Target, DNA repair protein RecO from Patescibacteria group: MATYRDMGIVLKARGLRGDDRQYVVFTESHGKVSLLAKGTRKIGSKMSPHMGAFGVVDLMVARGRQMDRLAGANLSLSFRRVAASLERTSTVQSLLLAVDSLTRWELPEPRIFELLLEFMTAMDREGTVIDRRPVFNAAMIKLFDVLGFGLEIDVCVGCRQSVDFYGNALNVLRGGIECRNCRSGTALGVMGDTVKVLRFLRRERLSQAGLLRLTDQVRDQVAFIVDVLVTSNLEARFDPLRYMISVNA
Starting binder, a 93-residue minibinder: MSSSLDFYYDSVSDNLDEEDKKEFDELYEEFKDDFSESYYDFVNLVSIINQAEDKYSKGEHSKISKETLEKMKKKLDKFSRFYSILIKFFRNR

This is the structural model for those sequences.
Amino acid sequence: MATYRDMGIVLKARGLRGDDRQYVVFTESHGKVSLLAKGTRKIGSKMSPHMGAFGVVDLMVARGRQMDRLAGANLSLSFRRVAASLERTSTVQSLLLAVDSLTRWELPEPRIFELLLEFMTAMDREGTVIDRRPVFNAAMIKLFDVLGFGLEIDVCVGCRQSVDFYGNALNVLRGGIECRNCRSGTALGVMGDTVKVLRFLRRERLSQAGLLRLTDQVRDQVAFIVDVLVTSNLEARFDPLRYMISVNA
Amino acid sequence: MSSSLDFYYDSVSDNLDEEDKKEFDELYEEFKDDFSESYYDFVNLVSIINQAEDKYSKGEHSKISKETLEKMKKKLDKFSRFYSILIKFFRNR
């Protein structure tokens, strides 16, 4: 029976028949995996506190024919300030939900693991007054970039000339910026400062994104861009009622 | 001022078929009073609802009353309808 160790971040958990539990975990090296924790009373209760905390878990996984099993779990890093605040918990769970919705099973993507770790670290900071929404939207922009659904923001999707500071618009169907000369009737105006922020977010770590001071207008455009990306790309994988039902079960 | 959704509304509504335009315009009218305006607010609302439901299913006390929880569920349903129309719009373009 093959086993492996990995570091993981629990995306969600649910109860199964008996005392069994299923954990969906985003691992550093094995992508998103589904793990069965058998309902043996002592073993299950020893692992459950580690799997239920906000943090990074050192996992031992036993490969199975039908389903992989959780063989060991030790919390390696804990985000206690996240756990102590409904607002921080809700914000972290929002990104965990988005990552679960957008990712395929067992496709290694260390950049997504690092993004989750950076986000949870940012949400766990002491003494930093941050608006959680801009940081969440920055994480979503980065996630779409990693997944290959990022916007073309360096050249016009119509004429392929470099994007100027003024006159830009977002064409969702073409996946990028149109210059003022190529601007379609359905393209939505985008400020030059918003384009600068999108380029910054592509280049920089999420911790630097949390320090940005955005005007209300730029912040709203970034949020709007996330909304557009979500509605354009999540249609087949996202059902809000499904997520509600899964958690209530 | 929720300029991103107002801007979006004008662009989307004028390009919807007659049936979807009617429903979208009705949701927008209610939206001004009842909705949050971003994907963050949507998934955050889902997370808050799920946490409260979990506590109630375990017989634990929740910070959120059952009455407030039901209002949140109604708000979520309106968000879901709003996003469904947007998803359909982008699928047909």
């Amino acid at each position: 029976m093959a086993t492996y160790r990995d570091m993981g971040i629990v995306l969600k958990a649910r109860g199964l028949r008996g005392d069994d539990r299923q954990y969906v975990v985003f691992t550093e090296s094995h992508g998103k995996v589904s793990l069965l924790a058998k309902g043996t009373r002592k073993i299950g209760s020893k692992m459950s506190p580690h799997m239920g905390a906000f943090g990074v878990v050192d996992l031992m996984v036993a490969r199975g024919r039908q389903m992989d099993r959780l063989a060991g779990a030790n919390l390696s890093l804990s985000f206690r300030r996240v756990a102590a605040s409904l607002e921080r918990t809700s914000t972290v769970q929002s990104l965990l939900l988005a990552v679960d919705s957008l990712t395929r099973w067992e496709l290694p993507e260390p950049r997504i693991f690092e993004l989750l770790l950076e986000f949870m670290t940012a949400m766990d900071r002491e003494g930093t007054v941050i608006d959680r929404r801009p940081v969440f939207n920055a994480a979503m922009i980065k996630l779409f970039d990693v997944l290959g659904f990022g916007l073309e923001i360096d050249v016009c999707v119509g004429c392929r000339q470099s994007v100027d500071f003024y006159g830009n618009a977002l064409n969702v169907l073409r996946g990028g910026i149109e210059c003022r000369n190529c601007r379609s009737g359905t393209a939505l105006g985008v400020m030059g400062d918003t384009v600068k922020v999108l380029r910054f977010l592509r280049r920089e770590r999420l911790s630097q994104a949390g320090l940005l001071r955005l005007t209300d207008q730029v912040r709203d455009q970034v949020a709007f861009i996330v909304d557009v990306l979500v509605t354009s790309n999540l249609e087949a994988r996202f059902d809000p009622l499904r997520y509600m039902i899964s958690v209530n079960a | 001022m929720s300029s991103s959704l107002d801007f979006y509304y004008d662009s989307v509504s004028d390009n919807l078929d007659e049936e979807d335009k009617k429903e979208f315009d009705e949701l927008y009218e209610e939206f001004k009073d009842d909705f949050s305006e971003s994907y963050y607010d949507f998934v955050n609302l889902v997370s808050i609802i799920n946490q409260a439901e979990d506590k109630y299913s375990k017989g634990e006390h929740s910070k959120i009353s059952k009455e407030t929880l039901e209002k949140m569920k109604k708000k979520l349903d309106k968000f879901s309808r709003f996003y469904s129309i947007l998803i359909k719009f982008f699928r047909n373009r």

Every structure and every effect on binding described here was calculated by a model; none was measured. The template was the best design so far, and each round's mutations were made on it.

The site on the target was mostly helical, and its surface was mixed in character. Leu97, Phe136, Met140, Phe224 and Val228 offered oily surface, Arg132 and Arg133 brought positive charge, and Asp227 brought negative charge. A strand and loop from Phe238 to Val247 lined another edge. The binder met this surface mainly with its helices 1, 3 and 4.

## Round 1: positions 7, 47 and 91

The mutations were leucine in place of Phe7, glutamine in place of Ser47 and asparagine in place of Arg91. Against the target, this triple mutant was predicted to perform worse than the template. In the template, Phe7 on helix 1 lay against the target's Phe224, Ser47 on helix 3 hydrogen-bonded to Gln93, and Arg91 near the end of helix 4 rested on Glu235. The variant gave no reliable pose. Asparagine lacks arginine's positive charge, which may have mattered beside Glu235, but the three changes could not be separated.

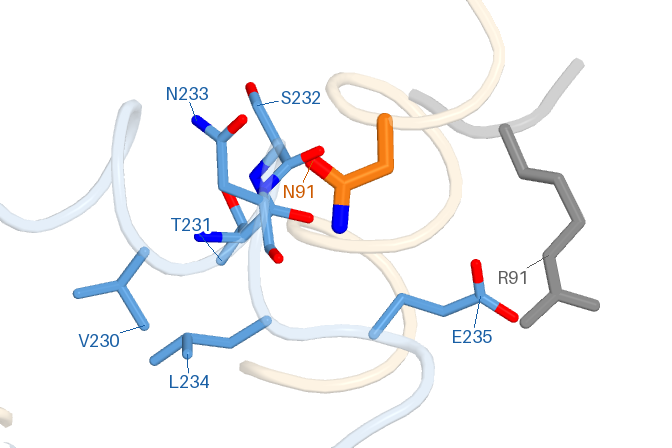
Asparagine in place of Arg91 (orange, old side chain gray), laid onto the earlier design's pose, with target residues including Thr231, Leu234 and Glu235 in blue. Throughout, dashed lines are the polar contacts of just the one model drawn; only those that persist from model to model count as bonds in the text.

## Round 2: positions 44 and 91

Proline replaced Asn44, and asparagine again replaced Arg91. The modelled interaction between the target and this variant suffered relative to the template. Asn44 sat in helix 3, where its backbone hydrogen-bonded to the target's Ser94; Arg91 packed against Glu235. Neither new residue could be placed with confidence. Proline fits poorly inside a helix, so it probably disturbed the segment carrying the Ser94 contact, though the Arg91 change may have contributed.

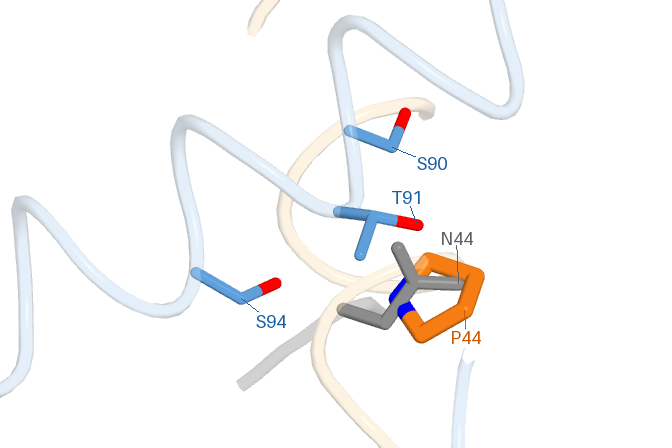
Proline in place of Asn44, laid onto the earlier design's pose, with the target's Ser90, Thr91 and Ser94.

## Round 3: positions 39 and 40

Glutamine went in for Tyr39 and aspartate for Tyr40, neighbors on helix 3. The variant's predicted grip on the target was looser than the template's. Tyr39 had packed among the target's Phe136, Met140, Val226 and Val230, with its backbone hydrogen-bonded to Asp227. Tyr40 had hydrogen-bonded to Thr91 and lain against Arg133 and Phe136. The model offered no dependable view of the replacements. Two aromatic rings were lost from a largely oily patch, a likely reason for the drop.

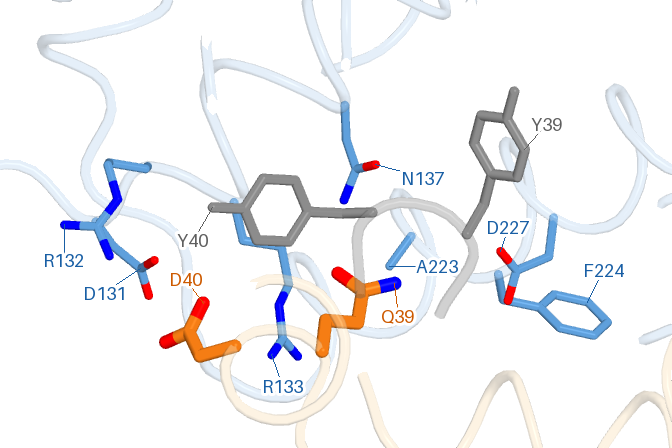
Glutamine in place of Tyr39 and aspartate in place of Tyr40, laid onto the earlier design's pose, with target residues including Arg132, Arg133 and Asp227.

## Round 4: positions 38 and 40

Here arginine replaced Ser38 and isoleucine replaced Tyr40. By prediction, the double mutant performed worse against the target than the template did. Ser38, at the start of helix 3, had only grazed the target's Arg133 and Asp227, while Tyr40 had touched Thr91, Arg133 and Phe136. No trustworthy pose emerged. Isoleucine is oily but has no aromatic ring, which may have weakened the contact with Arg133 and Phe136; the new arginine at 38 could also have played a part.

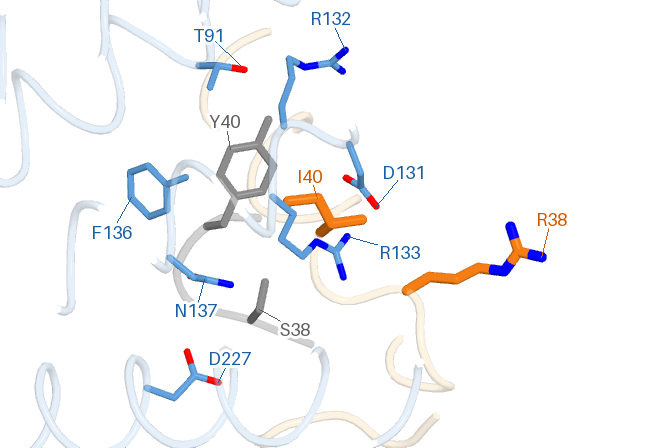
Isoleucine in place of Tyr40 and arginine in place of Ser38, laid onto the earlier design's pose, with target residues including Thr91, Arg133 and Phe136.

## Round 5: positions 3 and 37

Glutamine replaced Ser3 and aspartate replaced Glu37, both in loops. The interaction with the target was predicted to suffer compared with the template. Ser3 had made only slight contact with the target's Asp220, and Glu37 only slight contact with Asp227. The variant's placement was too uncertain to read. Such light contacts did not explain the result.

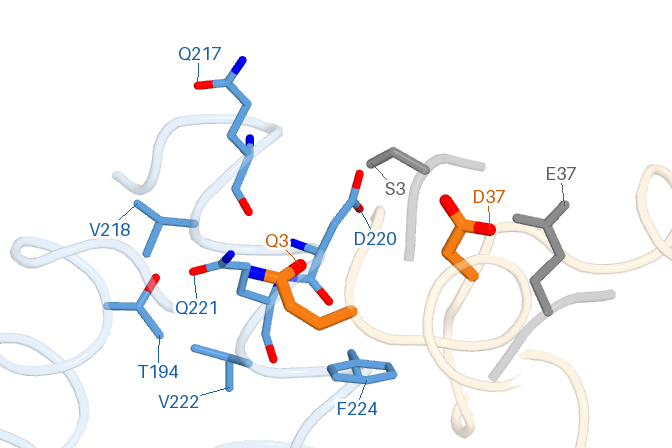
Glutamine in place of Ser3 and aspartate in place of Glu37, laid onto the earlier design's pose, with target residues including Asp220, Gln221 and Phe224.

## Round 6: positions 15, 51 and 53

The mutations were serine in place of Asn15, asparagine in place of Gln51 and lysine in place of Glu53. This variant's grip on the target was predicted to be looser than the template's. Asn15 had just reached the target's Thr186. On helix 3, Gln51 had hydrogen-bonded to Gln93 and Glu53 had packed on Asn248. The model could not settle the new arrangement. Asparagine is shorter than glutamine and may have reached Gln93 less well, but no single mutation could be blamed.

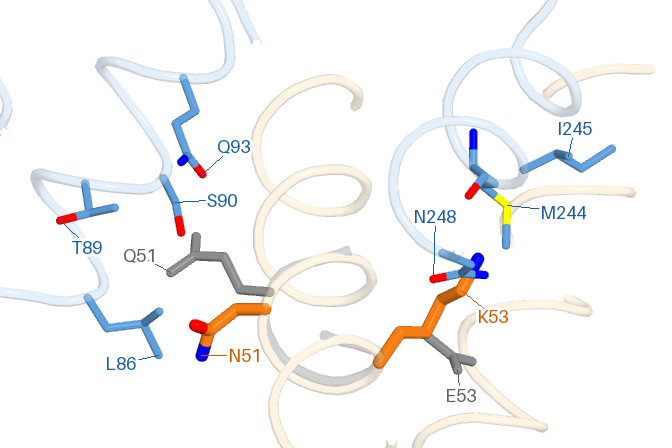
Asparagine in place of Gln51 and lysine in place of Glu53, laid onto the earlier design's pose, with target residues including Gln93, Met244 and Asn248.

## Round 7: positions 38, 42 and 53

Lysine replaced Ser38, tyrosine replaced Phe42 and alanine replaced Glu53. Against the target, the triple mutant was expected to perform worse than the template. Phe42, on helix 3, had packed on the target's Phe238 and Pro240; Ser38 had lightly met Arg133 and Asp227, and Glu53 had rested on Asn248. The new contacts could not be resolved. Tyrosine keeps the ring but adds a polar hydroxyl, perhaps unwelcome beside Phe238 and Pro240.

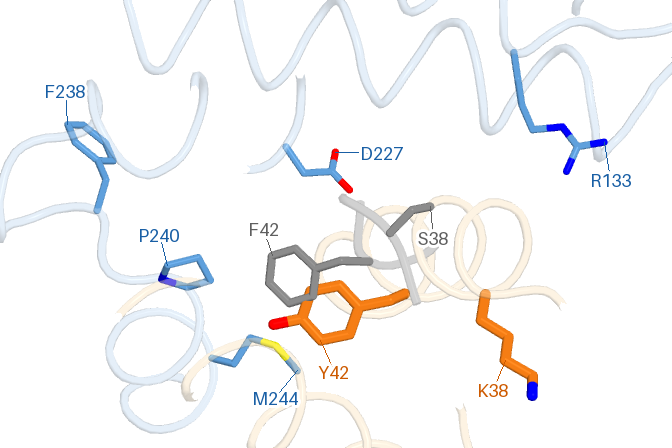
Tyrosine in place of Phe42 and lysine in place of Ser38, with the target's Arg133, Asp227, Phe238, Pro240 and Met244.

## Round 8: positions 40 and 43

Phenylalanine took the place of Tyr40, and leucine the place of Val43. The interaction with the target was predicted to benefit greatly, and this double mutant became the new template. Phe40 gave up the hydrogen bond to the target's Thr91 but still packed there and on Arg133 and Phe136, adding Ser94 and Arg132. Leu43 kept Val43's contacts with Ser94, Leu97 and Phe136 and added Ala98 and Tyr243. Elsewhere, Tyr39 gained a hydrogen bond to Tyr243, and Phe42 and Val46 packed on it, while Leu86 lost its packing on Thr231. Larger oily contact probably helped, but the two mutations shared the credit.

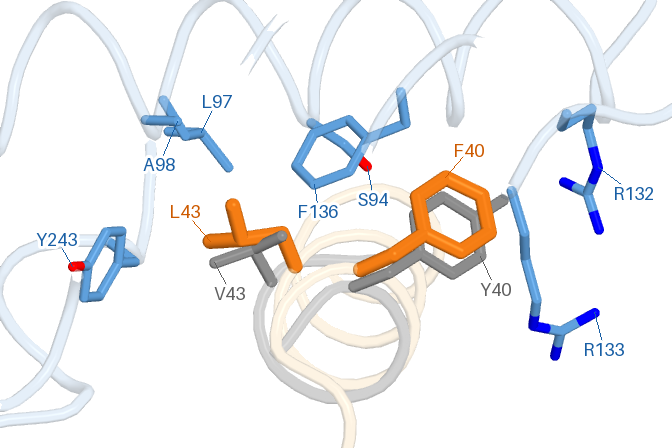
Phenylalanine in place of Tyr40 and leucine in place of Val43, with target residues including Leu97, Arg133, Phe136 and Tyr243.

## Round 9: positions 3, 54 and 93

Asparagine replaced Ser3, tyrosine replaced Asp54 and tryptophan replaced Arg93. The variant's computed grip on the target was far looser than the new template's. Ser3 had made only faint contact with the target's Asp220, Asp54 on helix 3 had packed on Val247, and Arg93, at the binder's tail, had lain against Leu173 and Thr186. No firm pose was found. Two much bulkier aromatic side chains may have fitted poorly, though the contacts did not show which change did the harm.

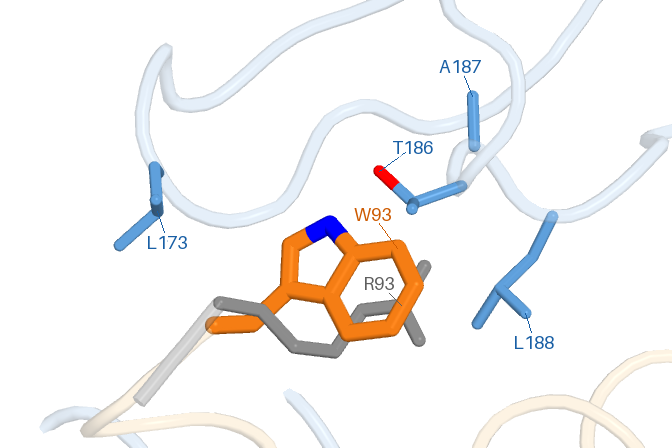
Tryptophan in place of Arg93, laid onto the earlier design's pose, with the target's Leu173, Thr186, Ala187 and Leu188.

## Round 10: positions 5, 7 and 40

Phenylalanine replaced Leu5, leucine replaced Phe7 and isoleucine replaced Phe40. Against the target, this form was predicted to perform far worse than the template. On helix 1, Leu5 had packed on the target's Phe224 and Phe7 on Gln221. Phe40 had covered Thr91, Ser94, Arg132, Arg133 and Phe136. The variant's pose was not dependable. As at Tyr40 earlier, isoleucine removed an aromatic ring, a plausible but unisolated cause.

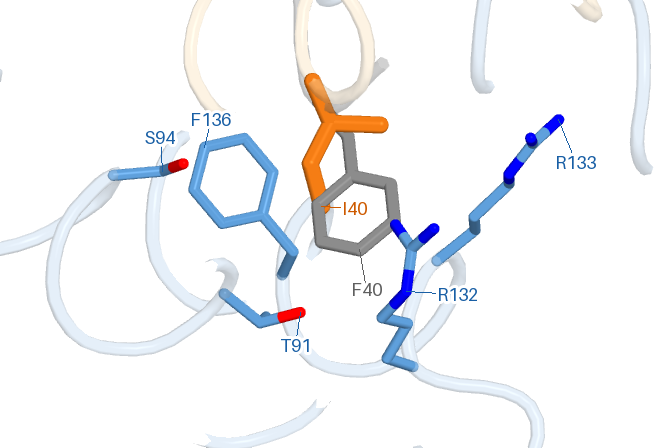
Isoleucine in place of Phe40, with the target's Thr91, Ser94, Arg132, Arg133 and Phe136.

## Round 11: positions 91 and 93

Glutamate replaced Arg91 and valine replaced Arg93. The interaction with the target was predicted to suffer badly relative to the template. Arg91's side chain had hydrogen-bonded to the backbone of the target's Leu234, and Arg93 had packed on Leu173 and Thr186. The replacements had no settled position in the model. Both changes removed positive charge, and glutamate put a negative one near the target's Glu235, which probably did not help.

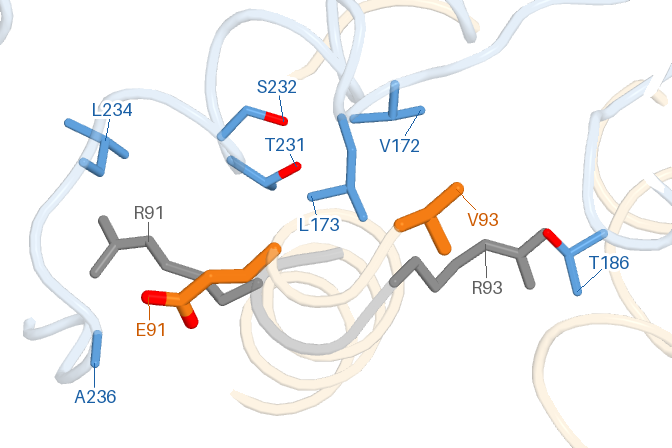
Glutamate in place of Arg91 and valine in place of Arg93, laid onto the earlier design's pose, with target residues including Leu173, Thr186 and Leu234.

## Round 12: positions 15, 49 and 83

Lysine replaced Asn15, leucine replaced Ile49 and histidine replaced Tyr83. This variant's predicted grip on the target was far looser than the template's. Asn15 had no lasting contact, and Ile49 on helix 3 had packed on the target's Met244. Tyr83, on helix 4, had hydrogen-bonded to Asp227 and packed on Thr231 and Phe238. The model left the new contacts unresolved. Histidine is smaller than tyrosine and lacks its hydroxyl, so it may have filled that role poorly.

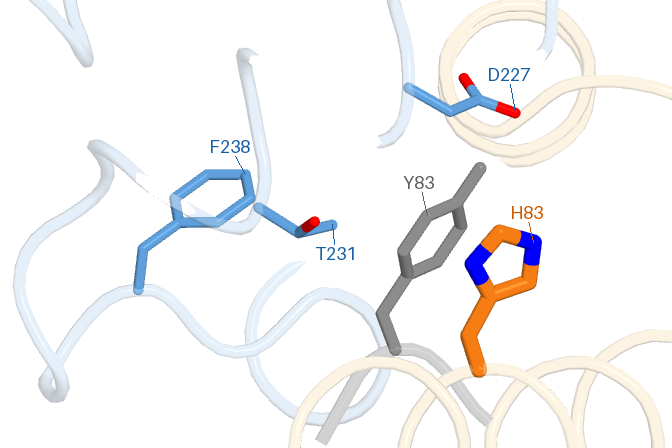
Histidine in place of Tyr83, with the target's Asp227, Thr231 and Phe238.

## Round 13: positions 4, 39 and 40

Valine replaced Ser4, glycine replaced Tyr39 and aspartate replaced Phe40. Against the target, the triple mutant was predicted to perform far worse than the template. Ser4 had packed on the target's Ala223 and Phe224. Tyr39 had hydrogen-bonded to Ser101 and Tyr243 and packed on Phe136, Met140 and Val230, while Phe40 had covered Arg132, Arg133 and Phe136. No credible pose was returned. Glycine and aspartate took away two aromatic side chains, the likeliest reason for the loss.

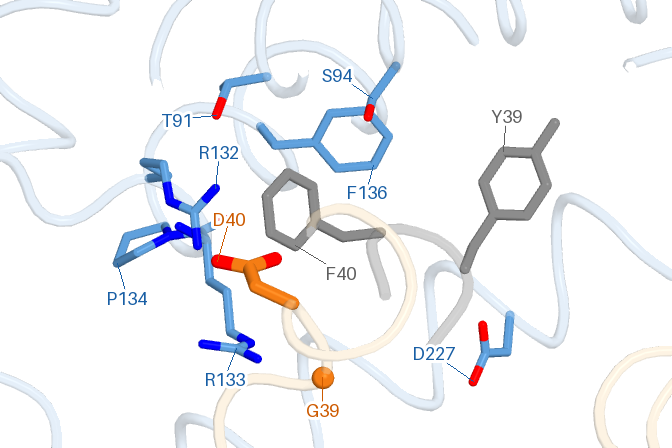
Glycine in place of Tyr39 and aspartate in place of Phe40, laid onto the earlier design's pose, with target residues including Arg132, Arg133, Phe136 and Asp227.

## Round 14: positions 39, 63 and 86

Phenylalanine replaced Tyr39, glutamate replaced Lys63 and valine replaced Leu86. The interaction with the target was predicted to benefit greatly, and this variant became the template. Phe39 lost the hydrogen bonds to the target's Ser101 and Tyr243 but kept its packing on Met140 and Val230 and its backbone hydrogen bond to Asp227, while gaining Ala98 and Phe238. Glu63 and Val86 made only marginal contact. The whole pose shifted: Met1 now packed on Gln221 and Phe224, and Ser4 on Asp227, while Phe7 left Gln221, Tyr8 left Phe224 and Phe40 left Thr91. An oilier residue 39 may suit its oily neighbors, but the gain belonged to the trio.

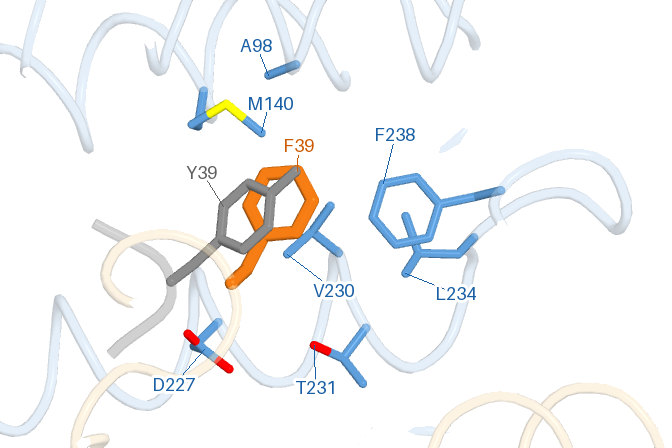
Phenylalanine in place of Tyr39, with target residues including Ala98, Met140, Asp227, Val230 and Phe238.

## Round 15: positions 83, 84 and 91

Phenylalanine replaced Tyr83, lysine replaced Ser84 and asparagine replaced Arg91, all on helix 4. The variant's predicted grip on the target was far looser than the template's. Phe83 still packed on the target's Thr231 but lost the hydrogen bond to it and the contact with Pro240. Lys84 gained a salt bridge with Asp239 and gave up Leu241. Asn91 hydrogen-bonded to the backbone of Leu234 and Ala236, where Arg91 had used that of Glu235. Elsewhere, Tyr8 lost a hydrogen bond to Asp227, while Asn50 gained bonds to the backbone of Tyr243 and Ile245. The missing hydroxyl at 83 may have hurt, but with gains and losses so mixed, the contacts did not fully explain the size of the drop.

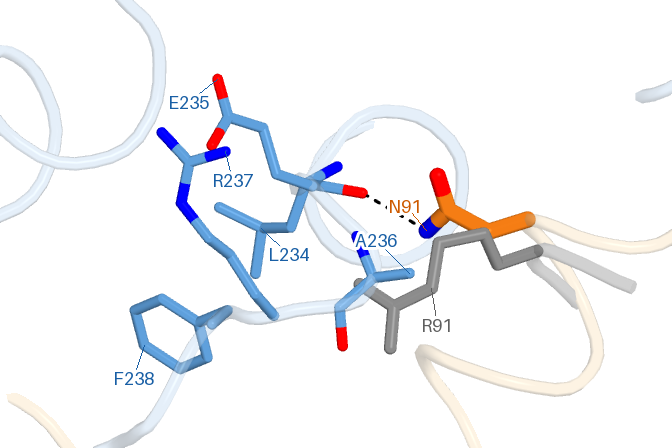
Asparagine in place of Arg91, with the target's Leu234, Glu235, Ala236, Arg237 and Phe238.

## The design that stood at the end

The round 14 variant remained the best, predicted to bind far better than the starting design. It carried Phe39, Phe40, Leu43, Glu63 and Val86.

Final binder: MSSSLDFYYDSVSDNLDEEDKKEFDELYEEFKDDFSESFFDFLNLVSIINQAEDKYSKGEHSEISKETLEKMKKKLDKFSRFYSIVIKFFRNR

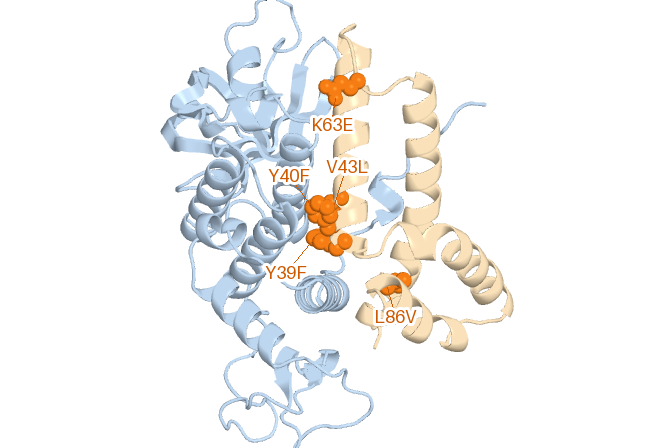
The whole final complex, target pale blue and binder pale orange, with the side chains that differ from the start as orange spheres.

## What this target wants from a binder

The predictions favored a helix 3 with an oily, aromatic face. Position 40 gave the most consistent signal: phenylalanine appeared in a much improved pair, while isoleucine and aspartate each came with losses twice, always alongside other mutations. Position 39 looked similar, with phenylalanine in a much improved trio and glutamine and glycine in sets that lost ground. Leucine at 43 and phenylalanine at 42 suited the surface around the target's Leu97, Phe238 and Tyr243, and Asn44 was best not exchanged for proline.

On helix 4, the predictions favored tyrosine at 83, where both histidine and phenylalanine came with large losses, and arginine at 91, where asparagine accompanied a loss three times and glutamate once. Arg93 also seemed worth keeping over tryptophan or valine. On helix 1, Phe7 was the safer choice over leucine.

The things to avoid were polar, acidic or ringless side chains at 39 and 40, and loss of positive charge at 91. New contacts alone were no guarantee, as round 15 showed. Because every round combined mutations, these lessons about single positions remain tentative.